The target was a bacterial ribosome hibernation promoting factor, a protein that helps keep idle ribosomes inactive. Its binding site had two parts: a face of β-strands carrying histidine, tryptophan and glutamine side chains, and a helix end with its adjoining loop. The starting binder was a helical miniprotein of 72 residues. All structures, and all verdicts on whether a swap helped, hurt or made no difference, came from computation rather than measurement.

Target sequence: MTVHIVARHVKLTKALKDFIQERMDKLQHYFDNIIWAQVVLTVEKKSQGAEIVLHAARQTFQASAKTTDMYSSVDMCAEKIEKQIRKYKEKMKDHRVADEEPSVIQDYSLPPQGEIRFSVIKKVPVAPMTADDAALEMERMGYNFWMFMDQESNKIQVIFKRLDNTYGLLQPVKR

Starting binder: SEEEREELALMRKLFDVEYLYKQGRIDEARRAFEFVIKLFGKDMIREVIEQFREDGQFSEEFAKFLEEILNQ

Computed backbone of the complex, before any changes:
């Protein structure tokens, strides 16, 4: 497994690099066939954040954490990914493969409290384009879904990326 | 930010290309990288390649592979 570290405004000491590598190697023991890992480190005032993306052939695991200590943030991310791996393995043992819908990235730093909370509300321009163009735009911007206006039908549609790297398309229908 | 998100997306796609290259799947790596060029344009890719080469994240061999394709 190749581990790529992106440090933004963070001094990547040998100690920190070795710590990250050790945690990624530990994750590789839990899940074979990992293609690559990306670890993004950021510092904002007193907040030290880590994000880990662990990419395998048909599954991507992702977690983030922000604490006052970078080692703790990395540890929390690794623990969250380990839990995702365990849950994924349980699903496979059940012999029921979920539909190949896009996986929902789960951030365990936000506690589930039974209430729906909208932490982000964003207004986005919707431009006419083909579904093919929408897929390219989604890939370029790194999103797992994209809302666009289909230029042939003049209806808003949503494209999303499936786990097998094919695309799904949601098209509105009337009653 | 959208700039940071776009840069991370580019990096991740380059990691996919690197994996294919290291597996000896050179034709697939080339086609994957040509798609990356279509998505991001050559200028942004050159900046990322230069940074990763300086940081030791890409081998010189792989960096030359990518640059050869960019210069076609």
């Amino acid at each position: 497994m190749t581990v790529h570290i992106v440090a933004r405004h963070v001094k990547l000491t040998k100690a920190l690099k070795d710590f990250i590598q050790e945690r990624m190697d530990k994750l590789q023991h839990y899940f074979d066939n990992i293609i690559w890992a990306q670890v993004v480190l950021t510092v904002e005032k007193k907040s030290q954040g880590a994000e880990i993306v662990l990419h395998a052939a048909r599954q991507t695991f992702q977690a983030s954490a922000k604490t006052t200590d970078m080692y703790s943030s990395v540890d929390m991310c690794a623990e969250k990914i380990e839990k995702q791996i365990r849950k994924y393995k349980e699903k496979m043992k059940d012999h029921r493969v979920a539909d190949e819908e896009p996986s929902v990235i789960q951030d365990y730093s936000l506690p589930p409290q039974g209430e729906i909370r909208f932490s982000v509300i964003k207004k986005v321009p919707v431009a006419p384009m083909t579904a093919d163009d929408a897929a390219l735009e989604m890939e370029r911007m790194g999103y797992n879904f994209w809302m666009f206006m289909d230029q042939e039908s003049n209806k808003i549609q949503v494209i999303f990326k499936r786990l097998d790297n094919t695309y799904g398309l949601l098209q509105p229908v009337k009653r | 930010s959208e700039e940071e998100r776009e840069e991370l997306a580019l990096m991740r796609k380059l990691f996919d290309v690197e994996y294919l290259y290291k597996q000896g799947r050179i034709d697939e790596a080339r086609r994957a990288f040509e798609f990356v060029i279509k998505l991001f344009g050559k200028d942004m890719i050159r900046e990322v390649i230069e940074q990763f080469r300086e940081d030791g994240q890409f081998s010189e061999e792989f960096a030359k592979f990518l640059e050869e394709i960019l210069n076609q």

Swaps were made in the binder, always on the running best, and the residues they contacted belonged to the target.

## Trial 1: Met11→Gln

Met11, in the binder's first helix, only grazed target Val6 and Gln38. Against the starting design, the Met11→Gln variant won on predicted affinity by a wide margin and became the running best.

Gln11 hydrogen-bonded to Gln38, as did the backbone of binder Leu8, while binder Phe52 and Gln57 settled against His4. An amide can both donate and accept hydrogen bonds, which probably suited Gln38 better than a nonpolar methionine did.

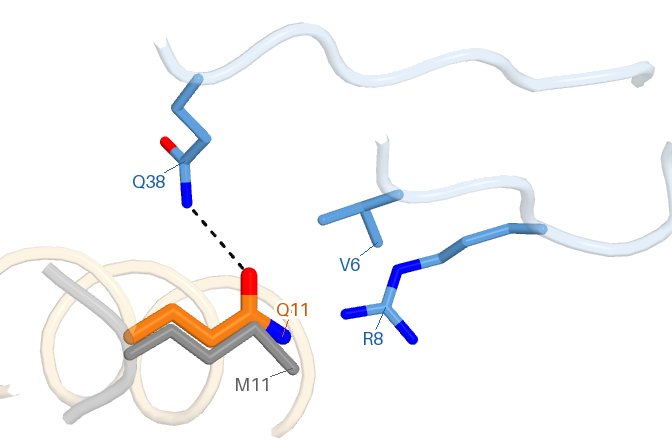
Met11→Gln near target Val6, Arg8 and Gln38, with the old side chain gray, the new one orange and target residues blue. Here and below, any dashes link polar atoms that lie close in one sampled model; the text follows the consensus of the predictions, so the two can differ.

## Trial 2: Tyr19→Leu/Gln57→Met

Tyr19, in the first helix, rested on target Ile35. Gln57, in a loop, lay against His4 and hydrogen-bonded to it and to the Ile5 backbone. The pair tended to worsen predicted binding severely.

No reliable binding pose emerged. Methionine cannot reproduce glutamine's hydrogen bonds, a plausible cause, although Leu19 may have contributed.

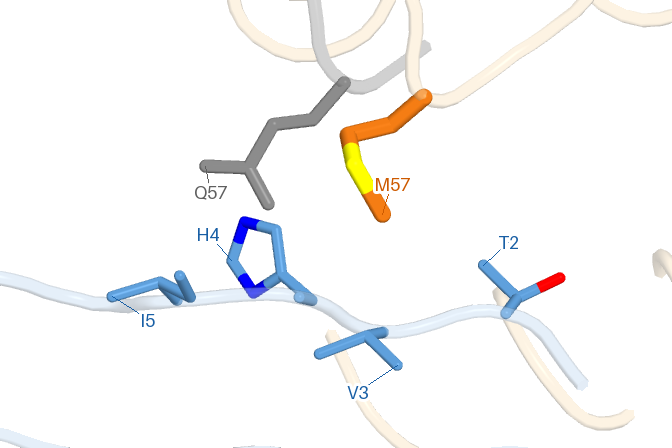
Gln57→Met beside target Thr2, Val3, His4 and Ile5.

## Trial 3: Phe35→Met

Phe35, in the second helix, leaned on target Leu136. With methionine there, the modelled complex stayed about as strong as before, and the swap was not kept.

Met35 made no lasting target contact, suggesting that the ring's contact with Leu136 added little.

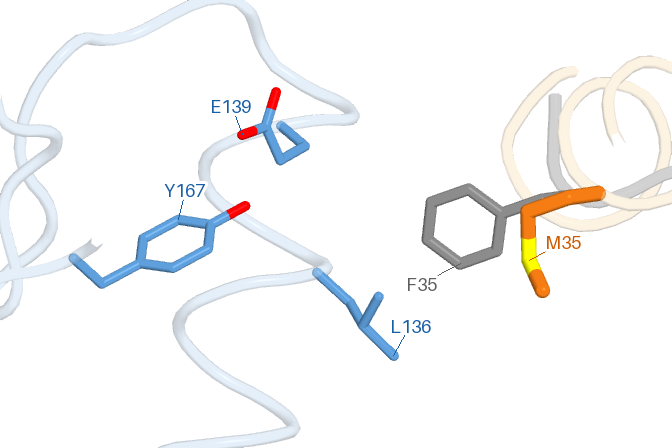
Phe35→Met near target Leu136, Glu139 and Tyr167.

## Trial 4: Glu2→Arg/Leu8→Val/Phe58→Arg

In the first helix, Glu2 brushed target Met141, while Leu8 touched Val40 and bonded to Gln38 through its backbone. Loop residue Phe58 lay on His4. Against the running best, this variant lost heavily on predicted affinity.

Its placement on the target was uncertain. Shortening Leu8, replacing a ring with a charged chain and reversing a charge could each have hurt.

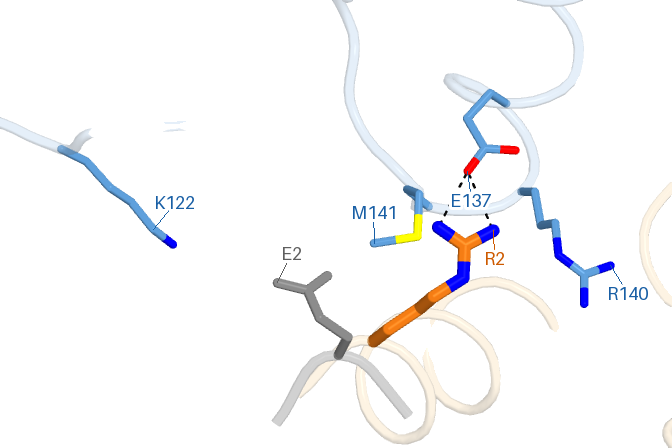
Glu2→Arg near target Lys122, Glu137, Arg140 and Met141.

## Trial 5: Arg12→Val/Glu18→Arg

Both positions were in the first helix. Arg12 lay across target Trp36 and Gln38, hydrogen-bonding to the latter, and Glu18 hydrogen-bonded to His4. These swaps sharply worsened predicted binding.

The model found no convincing pose. Valine lacks arginine's reach and polar tip, and arginine cannot accept a hydrogen bond as glutamate does, so either swap could have been responsible.

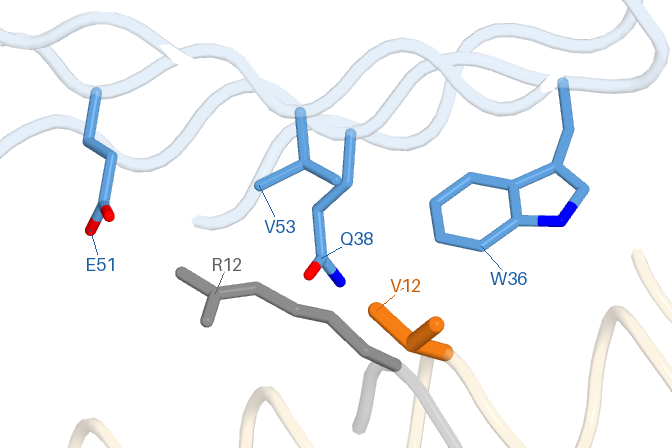
Arg12→Val among target Trp36, Gln38, Glu51 and Val53.

## Trial 6: Phe52→Val

Phe52, in the third helix, pressed against target His4. Owing to Phe52→Val, the modelled complex weakened greatly.

Val52 held no steady target contact. Binder Arg5 gained a hydrogen bond to the Gly142 backbone, but the Leu8 backbone bond to Gln38 disappeared. Valine was probably too short to replace the ring.

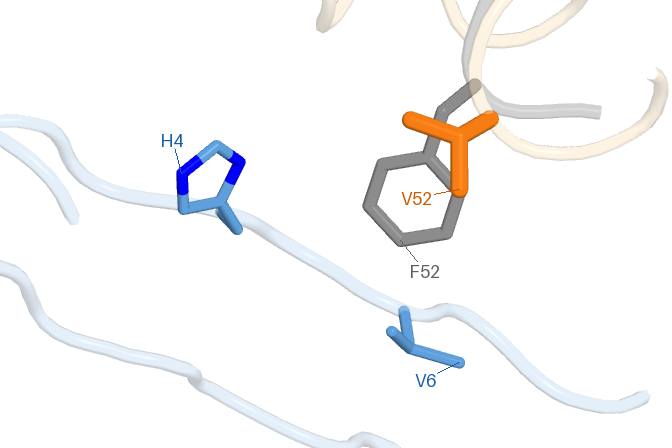
Phe52→Val beside target His4 and Val6.

## Trial 7: Phe52→Gln

The same phenylalanine, still resting on target His4, was swapped for glutamine. This variant fell far behind the running best in predicted affinity.

Gln52 scarcely reached His4. Binder Gln57 lost its packing on His4 and its bond to the Ile5 backbone, and Leu8 lost its bond to Gln38. Together with the valine result, this suggested that a large, flat side chain here supported contacts beyond its own.

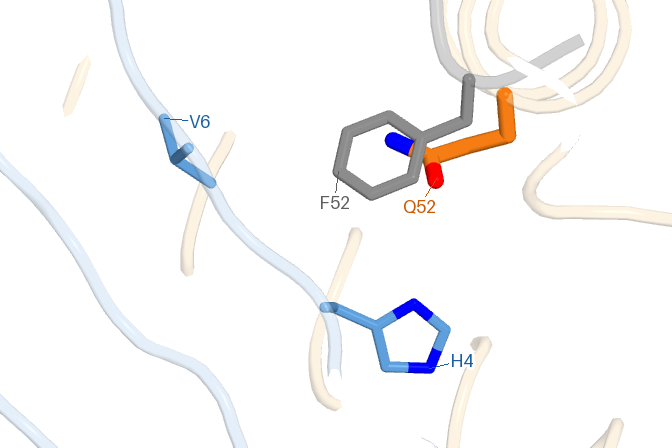
Phe52→Gln beside target His4 and Val6.

## Trial 8: Ala9→Phe/Phe40→Tyr/Glu67→Asn

Ala9, in the first helix, lightly touched target Arg140 and Gly142. Loop residue Phe40 rested on Arg140, and Glu67, in the fourth helix, had no stable target contact. The combination improved predicted binding and became the running best.

Phe9 packed against Met141 and Gly142, while Tyr40 stayed on Arg140 and added a hydrogen bond to its backbone. Asn67 remained off the interface, and binder Arg12 gained contact with Val53. Fuller packing and the new hydroxyl were plausible contributors, but neither was tested alone.

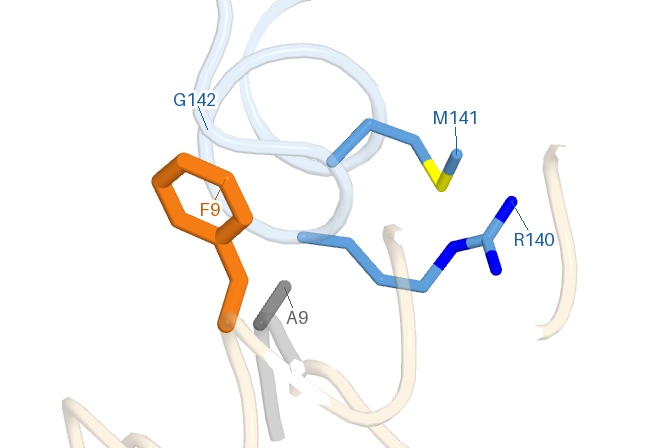
Ala9→Phe near target Arg140, Met141 and Gly142.

## Trial 9: Arg5→Glu/Leu8→Met/Gln57→Met

Arg5, in the first helix, lay on target Tyr143 and hydrogen-bonded to the backbone of Met141 and Gly142. Leu8 bonded to Gln38 through its backbone, and Gln57 held His4 and Ile5. With these swaps, the complex was predicted to weaken drastically.

No dependable pose was found. Backbone carbonyls need hydrogen-bond donors, which Glu5 could not supply. Met57 had also appeared in trial 2, making it a suspect, though it was never isolated.

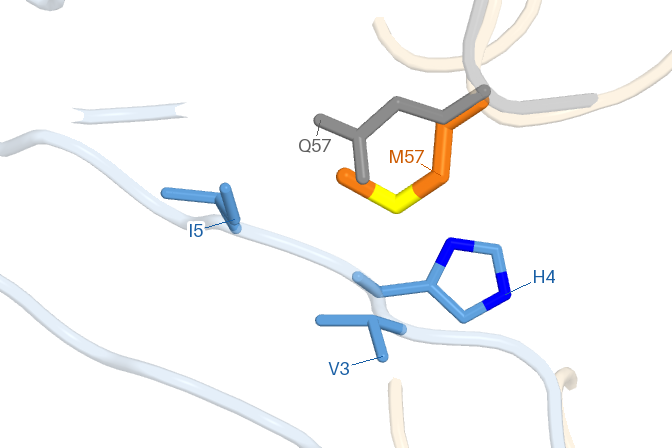
Gln57→Met near target Val3, His4 and Ile5, with the variant laid onto the earlier design's pose.

## Trial 10: Asp16→Tyr

Asp16, in the first helix, hydrogen-bonded to target Trp36. Against the running best, the Asp16→Tyr variant lost a great deal of predicted affinity.

Tyr16 lay against Ile35 instead, and the Leu8 backbone bond to Gln38 was lost. The bulky ring apparently could not make up for a small polar partner to the tryptophan.

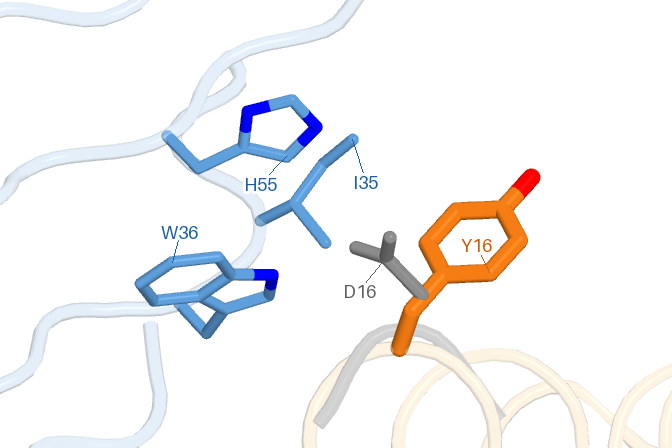
Asp16→Tyr near target Ile35, Trp36 and His55.

## Trial 11: Arg5→Leu/Phe15→Val/Phe52→Met

Arg5 gripped the target's Met141–Tyr143 stretch. Phe15, in the first helix, spanned His4, Trp36 and Gln38, and Phe52 also met His4. This set made predicted binding much worse.

The binder had no well-defined pose. Losing both rings and arginine's hydrogen bonds probably stripped support from both parts of the site, though the blame could not be divided.

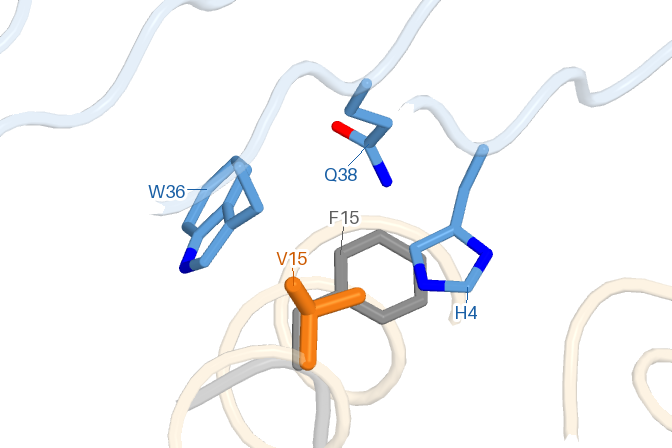
Phe15→Val near target His4, Trp36 and Gln38, with the variant laid onto the earlier design's pose.

## Trial 12: Asp16→Thr/Tyr40→Asp

Asp16 bonded to target Trp36, while Tyr40 lay on Arg140 and bonded to its backbone. After both swaps, the modelled complex was about as strong as before, and the running best stood.

The pose shifted. Thr16 kept the hydrogen bond to Trp36, while Asp40 made no persistent contact. Position 16 thus seemed to need a small polar group more than a charge. The contacts did not explain why losing Tyr40 was tolerated.

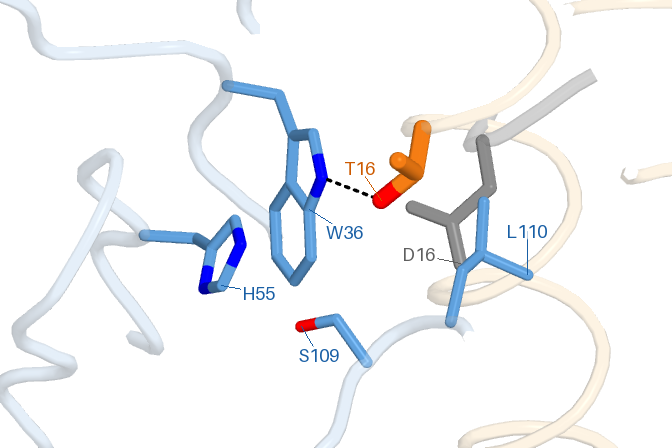
Asp16→Thr near target Trp36, His55, Ser109 and Leu110.

## Trial 13: Phe9→Val/Tyr21→Phe

In the first helix, Phe9 sat against target Met141 and Gly142, and Tyr21 made no regular target contact. This variant beat the running best on predicted affinity and replaced it.

Val9 kept the same partners, and Phe21 stayed clear of the target. Valine may have fitted more comfortably, or Phe21 may have helped the fold, but the contacts did not account for the gain.

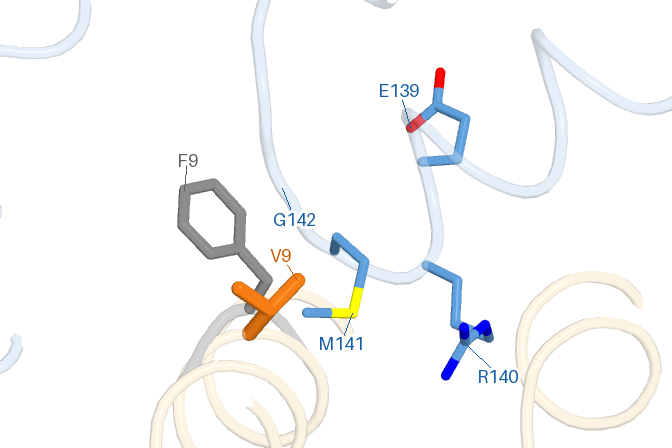
Phe9→Val near target Glu139, Arg140, Met141 and Gly142.

## Trial 14: Arg12→His/Phe58→Leu

Arg12 touched target Trp36, Gln38 and Val53 and hydrogen-bonded to Gln38, while Phe58 rested on His4. The pair tended to worsen predicted binding by a large amount.

His12 kept those contacts except the packing on Gln38, and Leu58 slipped off the target. Binder Glu7 lost its salt bridge to Arg8, and Leu8 let go of Gln38 and Val40. Either swap may have loosened the first helix's seating.

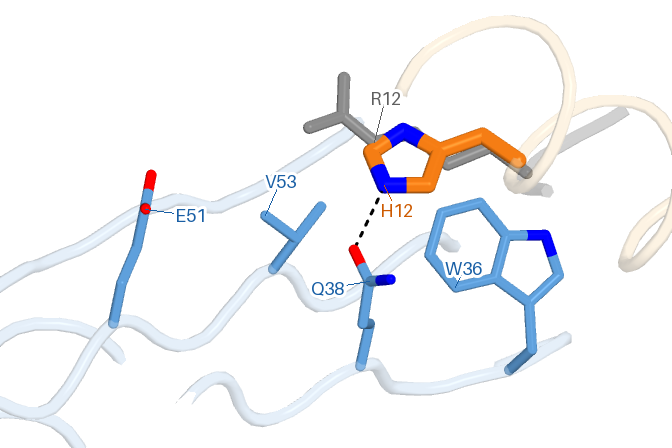
Arg12→His among target Trp36, Gln38, Glu51 and Val53.

## Trial 15: Glu2→Asp/Asp16→Tyr

Glu2 lay against target Met141, and Asp16 bonded to Trp36. Owing to these swaps, the modelled complex weakened, and neither was kept.

Asp2 still touched Met141, but Tyr16 only skimmed Ile35, Trp36 and His55. Given trial 10, the lost tryptophan bond was the likelier cause.

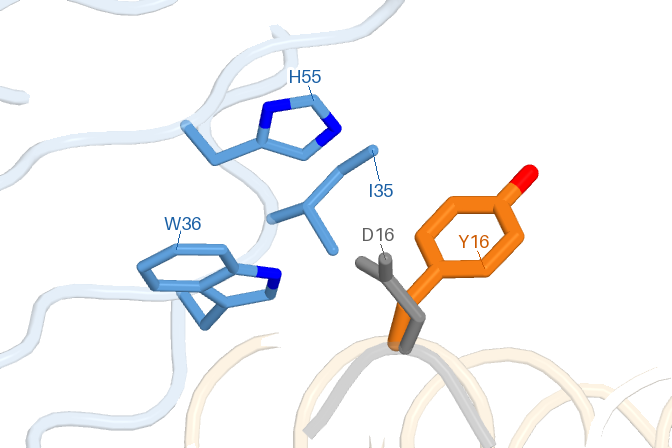
Asp16→Tyr near target Ile35, Trp36 and His55.

## The resulting design

The overall best came from trial 13 and carried Ala9→Val/Met11→Gln/Tyr21→Phe/Phe40→Tyr/Glu67→Asn. It was predicted to bind far better than the start, with a confidently modelled interface.

Final binder: SEEEREELVLQRKLFDVEYLFKQGRIDEARRAFEFVIKLYGKDMIREVIEQFREDGQFSEEFAKFLNEILNQ

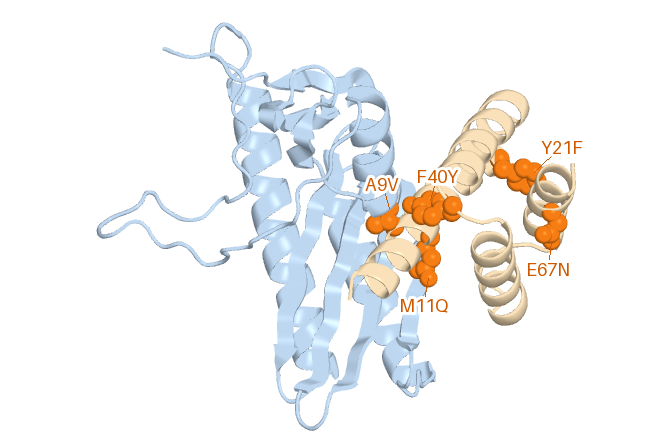
The final complex, with the target pale blue, the binder pale orange and side chains that differ from the start as orange spheres.

## What the predictions favored

On the strand face, the predictions favored polar partners for target Gln38 and Trp36: glutamine at binder position 11, and a small hydrogen-bonding residue such as aspartate or threonine at 16. Around target His4, they favored an aromatic ring at binder position 52. Binder Phe15, Phe58, Gln57 and Arg12 also looked worth keeping, although each was changed only alongside other residues.

At the target's Arg140–Tyr143 stretch, the best designs paired a hydrogen-bond donor, binder Arg5, with a hydrophobic side chain at position 9, where valine sufficed. Binder positions 35 and 40 appeared more forgiving. The predictions argued against tyrosine at 16, valine or glutamine at 52 and, more tentatively, trading the hydrogen-bonding side chains at 5, 12 and 57 for nonpolar ones.